Biochemist: The target is a DUF5640 domain-containing protein from Bacillus.

Target sequence: MRFHKLLLASIFTLVLLAGCSSDSSKVVGEWVDQFGVMTFEFKKDGAYTLDSGYGGNEGTYEVDGKNLTLNFNDQTLKFAYNFNGDKLELKGEGDVQPIVLTKVE

Starting nanobody, numbered sequentially along the chain: EVQLVESGGGLVQAGDSLRLSCTASGRTSPYRTDAWFRQAPGKEREFVSVIYRRDGRTDYADSVRGRFSISADSAKNTVYLQMNSLKPEDTAVYYCAVLNIDYDDSGNIIPISLHWGQGTQVTVSS

Predicted complex (target, then binder):
């Protein structure tokens, strides 16, 4: 009885971690856009910073398999995302082409 | 909504010059970044040149540095790409792009939007 309960909890936990970690792990790091204007940093704890040298945002982010959402204050920025080789592509609604991010070491 | 219209493309011979123009309509920020990209047949779109409107700094891809020059006319809301000493490998569809960034009173970046023109064909014959 107790062993089966622990096993079910373990399976549930592993499934959640596996499901959350694939794309969430890939975004972790520091990224610069193709214009060299913005630096995004995504941290393992779900925090981010966005800096343009003239201003910036910080807050929390979510990745849900289709969208990357940046939260700051009472506002959000939402992007469809795609990994294309070593690059992370972020596309706002209505944009023809994505913002292309390259990872910084 | 921001719309971009390129002009000035055409068919030229190696060694010729062309000047591309990109005129923006709609609401653009004085902090925006204007850029030119190009896409040759069968290749991915590649960076050509950028101008940062806030400080006037420019940059270029290595393949065009010294031959191409980007400039802006804020009064006409227009960005130019002067292309000198054209080579057959410069043949591509050229796209202007605007990374439109603005800031709220607290210095947060709002909004962020990326806009592209429809492209203008540049063909350089050998």

Structural biologist: All the structures and binding effects here come from computation rather than measurement.

Biochemist: The first trial makes T33V and D34M in the binder's CDR1. How does it fare?

Structural biologist: It comes out far ahead of the start in the prediction and becomes the current lead. T33 lay against target F35 and V37, while valine keeps only V37, a suitably nonpolar partner. Position 34 has no steady contact before or after. In CDR3, S113 now reaches target V96, and L114 target Q97. Neither mutation can be credited alone.

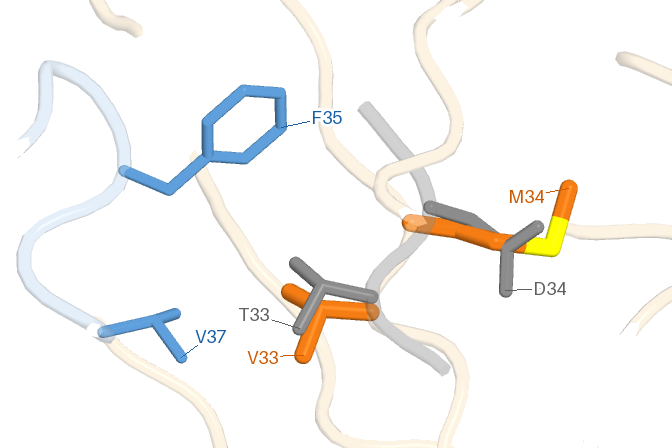
T33V and D34M near target F35 and V37, with old side chains gray, new ones orange and target residues blue. Only one of the repeated predictions is pictured each time, with dashes for its possible hydrogen bonds; the text follows the consensus of the predictions, so the two can differ.

Biochemist: What about Y52R in CDR2?

Structural biologist: It is expected to enhance affinity, so it is carried forward. Like the tyrosine, arginine rests against target V37 and Y54, but it adds a hydrogen bond to the backbone of target S52. Its long, flexible side chain suits that reach, though the bond may not be what drives the gain.

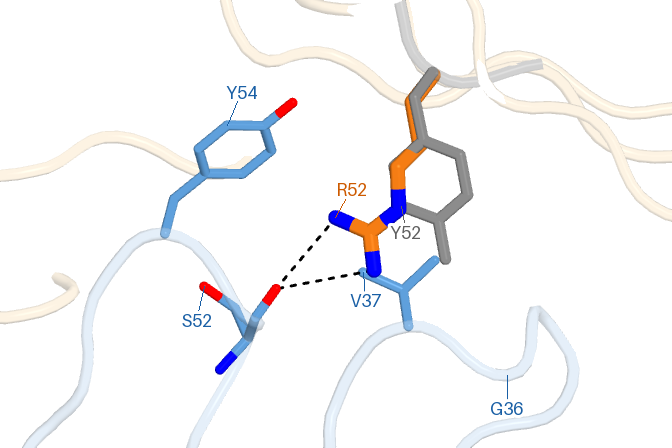
Y52R with target V37, S52 and Y54.

Biochemist: And D104T with N108T, both in CDR3?

Structural biologist: That pair scores far below the current lead. Position 104 only grazes target Q75 either way, while 108 shifts from target F72 to N57. Binder Y103 loses its contacts with target S52 and Y54, and G107 its backbone hydrogen bond to target G56. One or both threonines may reshape the loop.

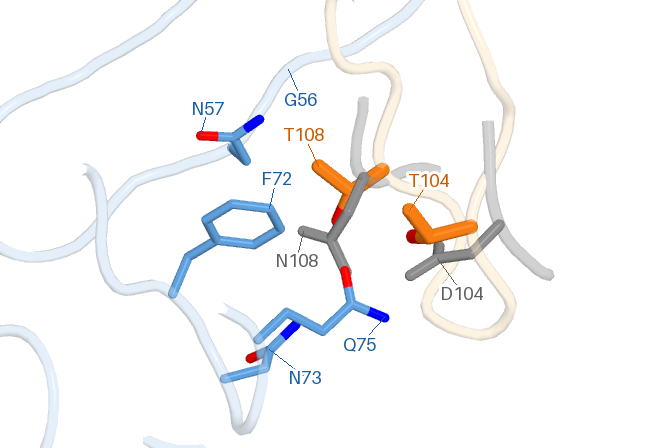
D104T and N108T near target N57, F72 and Q75.

Biochemist: How do R32A in CDR1 and P111S in CDR3 do?

Structural biologist: They come out ahead in the prediction, and both join the current lead. Position 32 has no steady target contact as either residue, and 111 just brushes target L77 before and after. The contacts don't explain this gain.

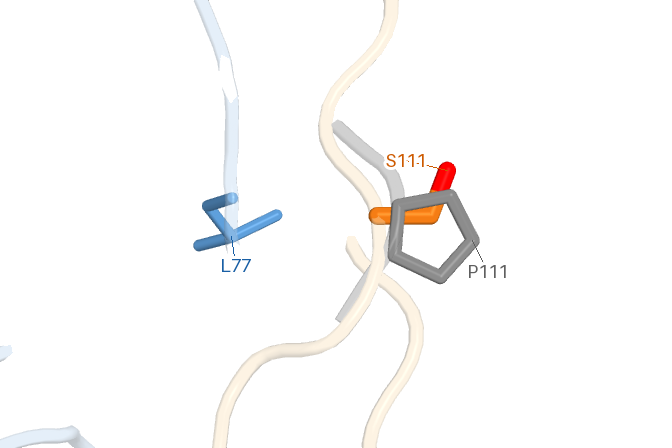
P111S beside target L77.

Biochemist: Next is A35I in CDR1 with L114M in CDR3.

Structural biologist: Together they are expected to reduce affinity sharply. L114 touched target F35, Q97 and I99, with a backbone hydrogen bond to Q97; methionine keeps only F35. Binder position 35 still meets target F35, but binder A97 no longer does. The bulkier isoleucine may crowd that ring, though the trial can't separate the mutations.

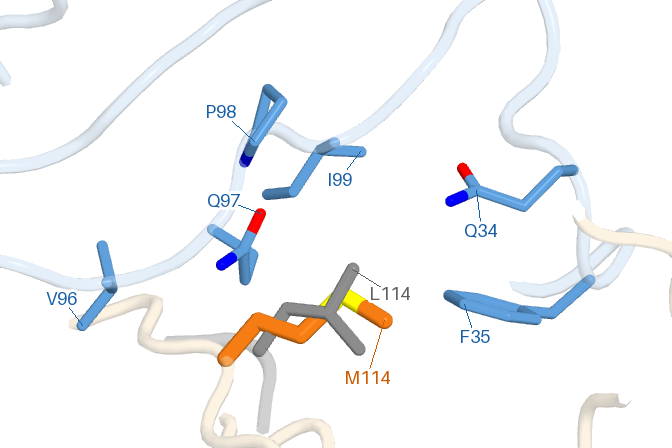
L114M with target F35, Q97 and I99.

Biochemist: What does I109Y in CDR3 do alone?

Structural biologist: It falls far behind in the prediction. Isoleucine sat against target L50 and G56, its backbone hydrogen-bonded to N57. Tyrosine keeps these and adds target M38, G55 and a hydrogen bond to S52. However, binder I101, I110 and I112 lose target M38, F72 and I99, respectively. The larger ring seems to gain contacts at its neighbors' expense.

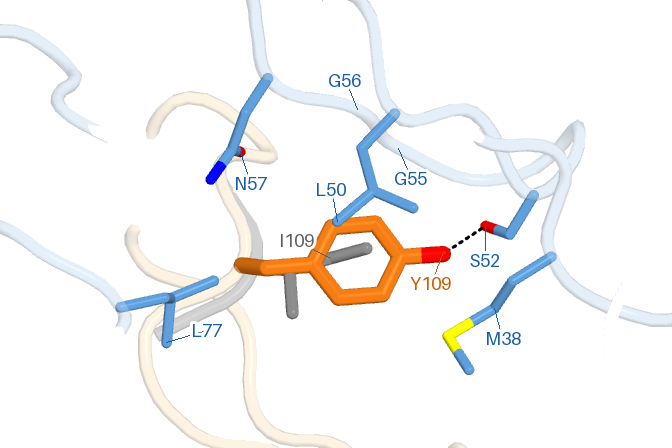
I109Y among target M38, L50, S52, G56 and N57.

Biochemist: What if R54E reverses a charge in CDR2?

Structural biologist: It scores level with the current lead, which stays. Arginine lay against target Y54, and glutamate hardly reaches it. Neither that contact nor the positive charge appears essential.

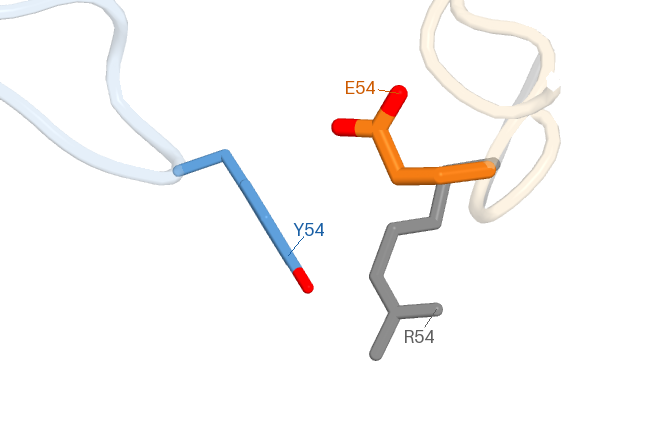
R54E beside target Y54.

Biochemist: Take Y103S with N108G in CDR3.

Structural biologist: This comes out behind in the prediction. Y103 hydrogen-bonded to target S52 and covered Y54 and G55, whereas serine makes no steady contact. Glycine at 108 gives up target F72, and binder Y31 loses its hydrogen bond to target Y54. Removing the ring at 103 plausibly costs packing, but the glycine could contribute too.

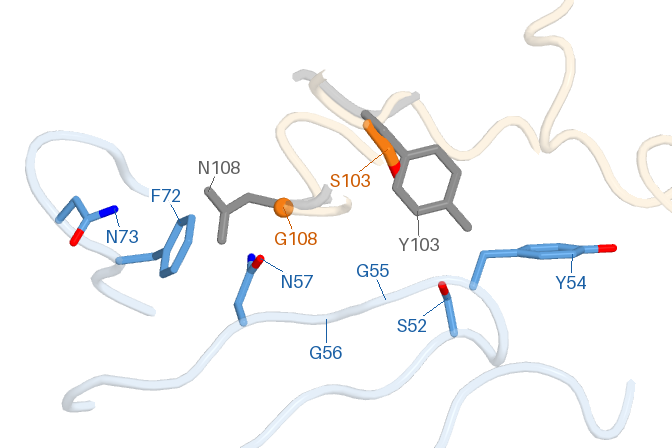
Y103S and N108G near target S52, Y54, G55 and F72.

Biochemist: And Y31F in CDR1 with S111G in CDR3?

Structural biologist: Predicted affinity is about unchanged, and neither is kept. Phenylalanine still lies against target Y54 but lacks the hydroxyl that hydrogen-bonded to it, so that bond looks dispensable. Position 111 continues to skim target L77.

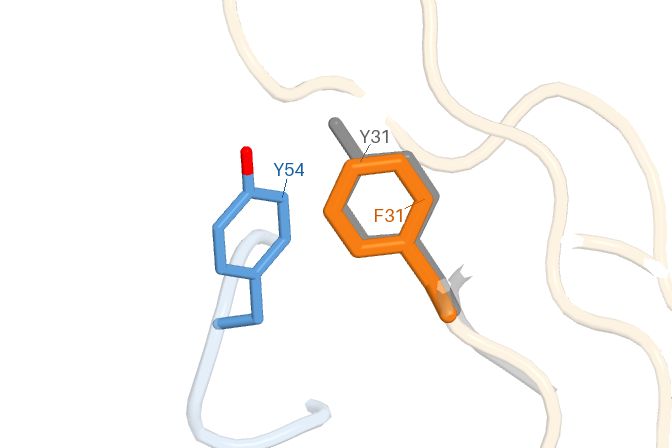
Y31F beside target Y54.

Biochemist: What happens with L114P in CDR3?

Structural biologist: It roughly ties the current lead in the prediction, without replacing it. Proline keeps target Q97 and I99 but loses F35 and the backbone hydrogen bond to Q97; it has no amide hydrogen to donate. Binder L99 and S113 also shed contacts. Holding Q97 and I99, which methionine did not, may be enough here.

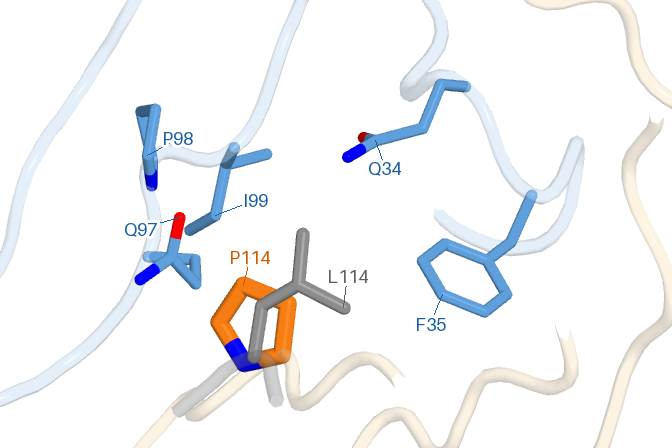
L114P with target F35, Q97 and I99.

Biochemist: How about R52G in CDR2?

Structural biologist: It scores about the same, so arginine stays. Glycine gives up both target V37 and the hydrogen bond to the target S52 backbone. The earlier gain from Y52R may therefore owe more to removing tyrosine than to arginine's contacts.

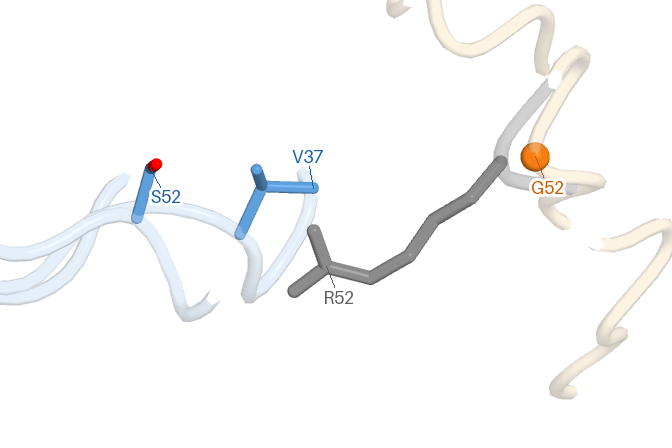
R52G near target V37 and S52.

Biochemist: Now A97L and G107T, both in CDR3?

Structural biologist: A large drop in affinity is expected. A97 nestled against target F35, which leucine scarcely touches despite its size. Threonine at 107 keeps the backbone hydrogen bond to target G56 and adds contact with Y54, but binder N108 loses target F72. Either position may need a small residue.

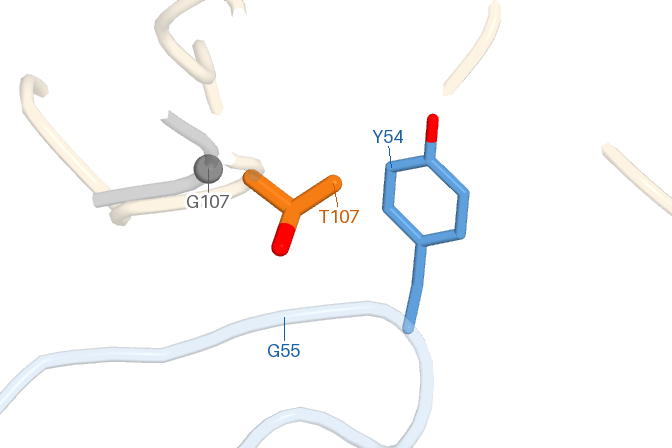
G107T with target Y54 and G55.

Biochemist: What about G107Q together with I109Y?

Structural biologist: This scores far below the current lead. The backbone hydrogen bonds from these positions to target G56 and N57 both vanish, as does contact with L50. Glutamine only grazes target N73, and tyrosine F72, suggesting a displaced loop. I109Y already fared poorly alone, so glutamine's share is unclear.

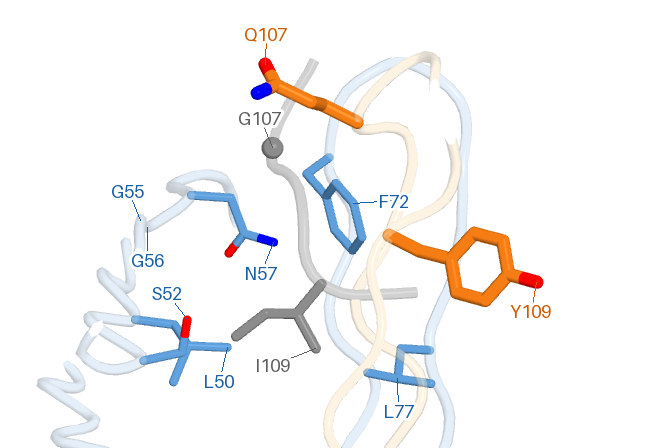
G107Q and I109Y near target L50, G56, N57 and F72.

Biochemist: And Y31R in CDR1 with N108M in CDR3?

Structural biologist: They come out about even in the prediction and aren't kept. Arginine, like tyrosine, both rests on and hydrogen-bonds to target Y54. Methionine retains target F72 and adds N73. Both long side chains seem able to preserve the existing contacts.

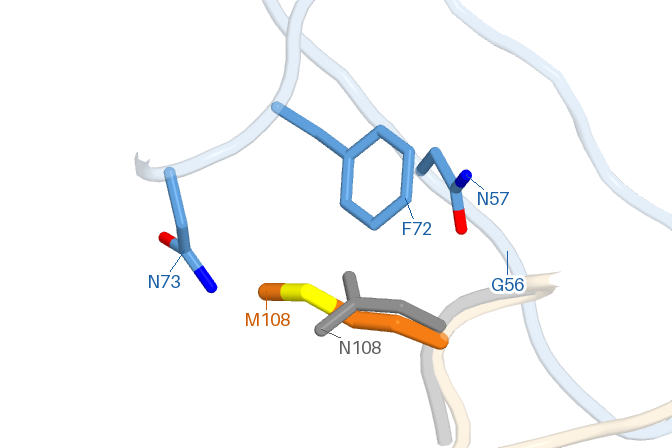
N108M with target F72 and N73.

Biochemist: What does I112T do in CDR3?

Structural biologist: Little change in affinity is expected, and isoleucine stays. It touched target M38 and I99, while the smaller, more polar threonine keeps only M38. The I99 contact seems expendable by itself.

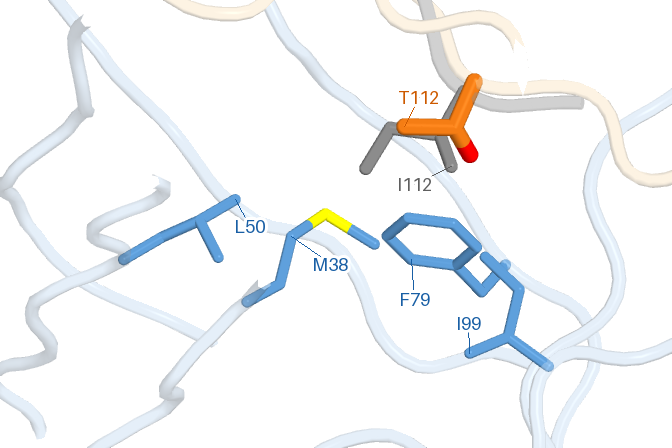
I112T with target M38 and I99.

Biochemist: How do I109L and S113E in CDR3 fare?

Structural biologist: They land far behind in the prediction. Position 113 still touches target V96, but leucine at 109 trades target L50, G56 and the N57 hydrogen bond for L77. Binder G107 loses its bond to target G56, and I110 leaves target F72. Isoleucine's branching may matter to the fit, though the added charge at 113 can't be excluded.

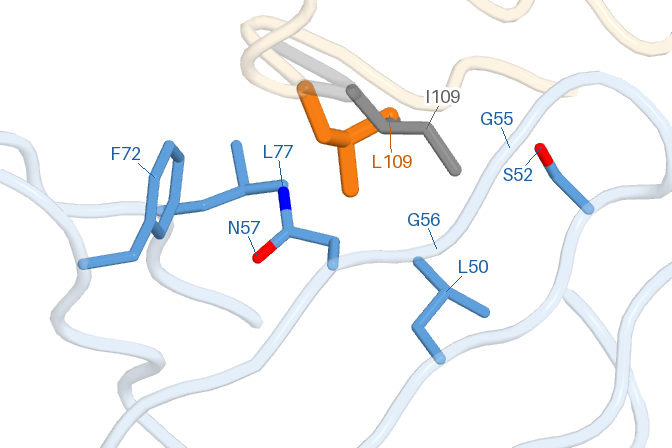
I109L near target L50, G56, N57 and L77.

Biochemist: Which design is best overall?

Structural biologist: The one from the fourth trial, carrying R32A, T33V, D34M, Y52R and P111S. It scores far above the start, with a confidently predicted interface.

Its sequence: EVQLVESGGGLVQAGDSLRLSCTASGRTSPYAVMAWFRQAPGKEREFVSVIRRRDGRTDYADSVRGRFSISADSAKNTVYLQMNSLKPEDTAVYYCAVLNIDYDDSGNIISISLHWGQGTQVTVSS

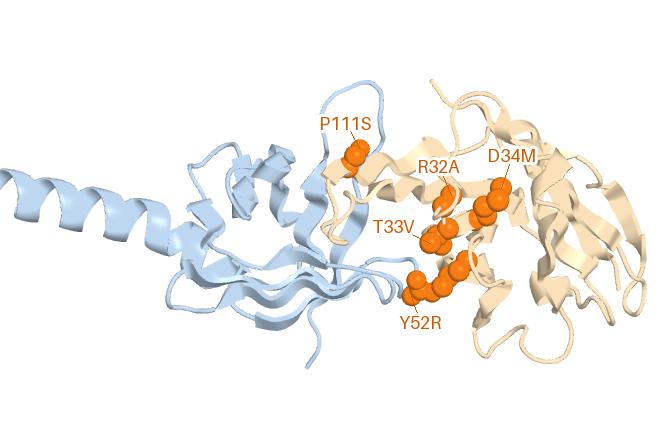
The whole final complex, target pale blue and binder pale orange, with side chains that differ from the start as orange spheres.

Biochemist: So what does this target want from a binder?

Structural biologist: The predictions favor a CDR3 that lies closely along target G56 and N57, held by backbone hydrogen bonds from binder G107 and I109. Isoleucine is favored at 109, against target L50, since every trial replacing it scores far lower. Paired mutations suggest, less firmly, keeping glycine at 107, tyrosine at 103 for target S52 and Y54, and a residue at 108 that reaches target F72, such as asparagine or methionine.

Elsewhere the modelled interface is largely nonpolar. Binder A35, F37, A97, L99 and L114 surround target F35, with V33 on target V37 and I101 on target M38. Binder positions 31, 54, 111 and 112 tolerate the changes tried, 52 takes arginine or glycine, and 114 takes leucine or proline. The predictions argue against extra bulk at 109, and probably at 35, 97 and 107, and against adding contacts that dislodge neighboring ones.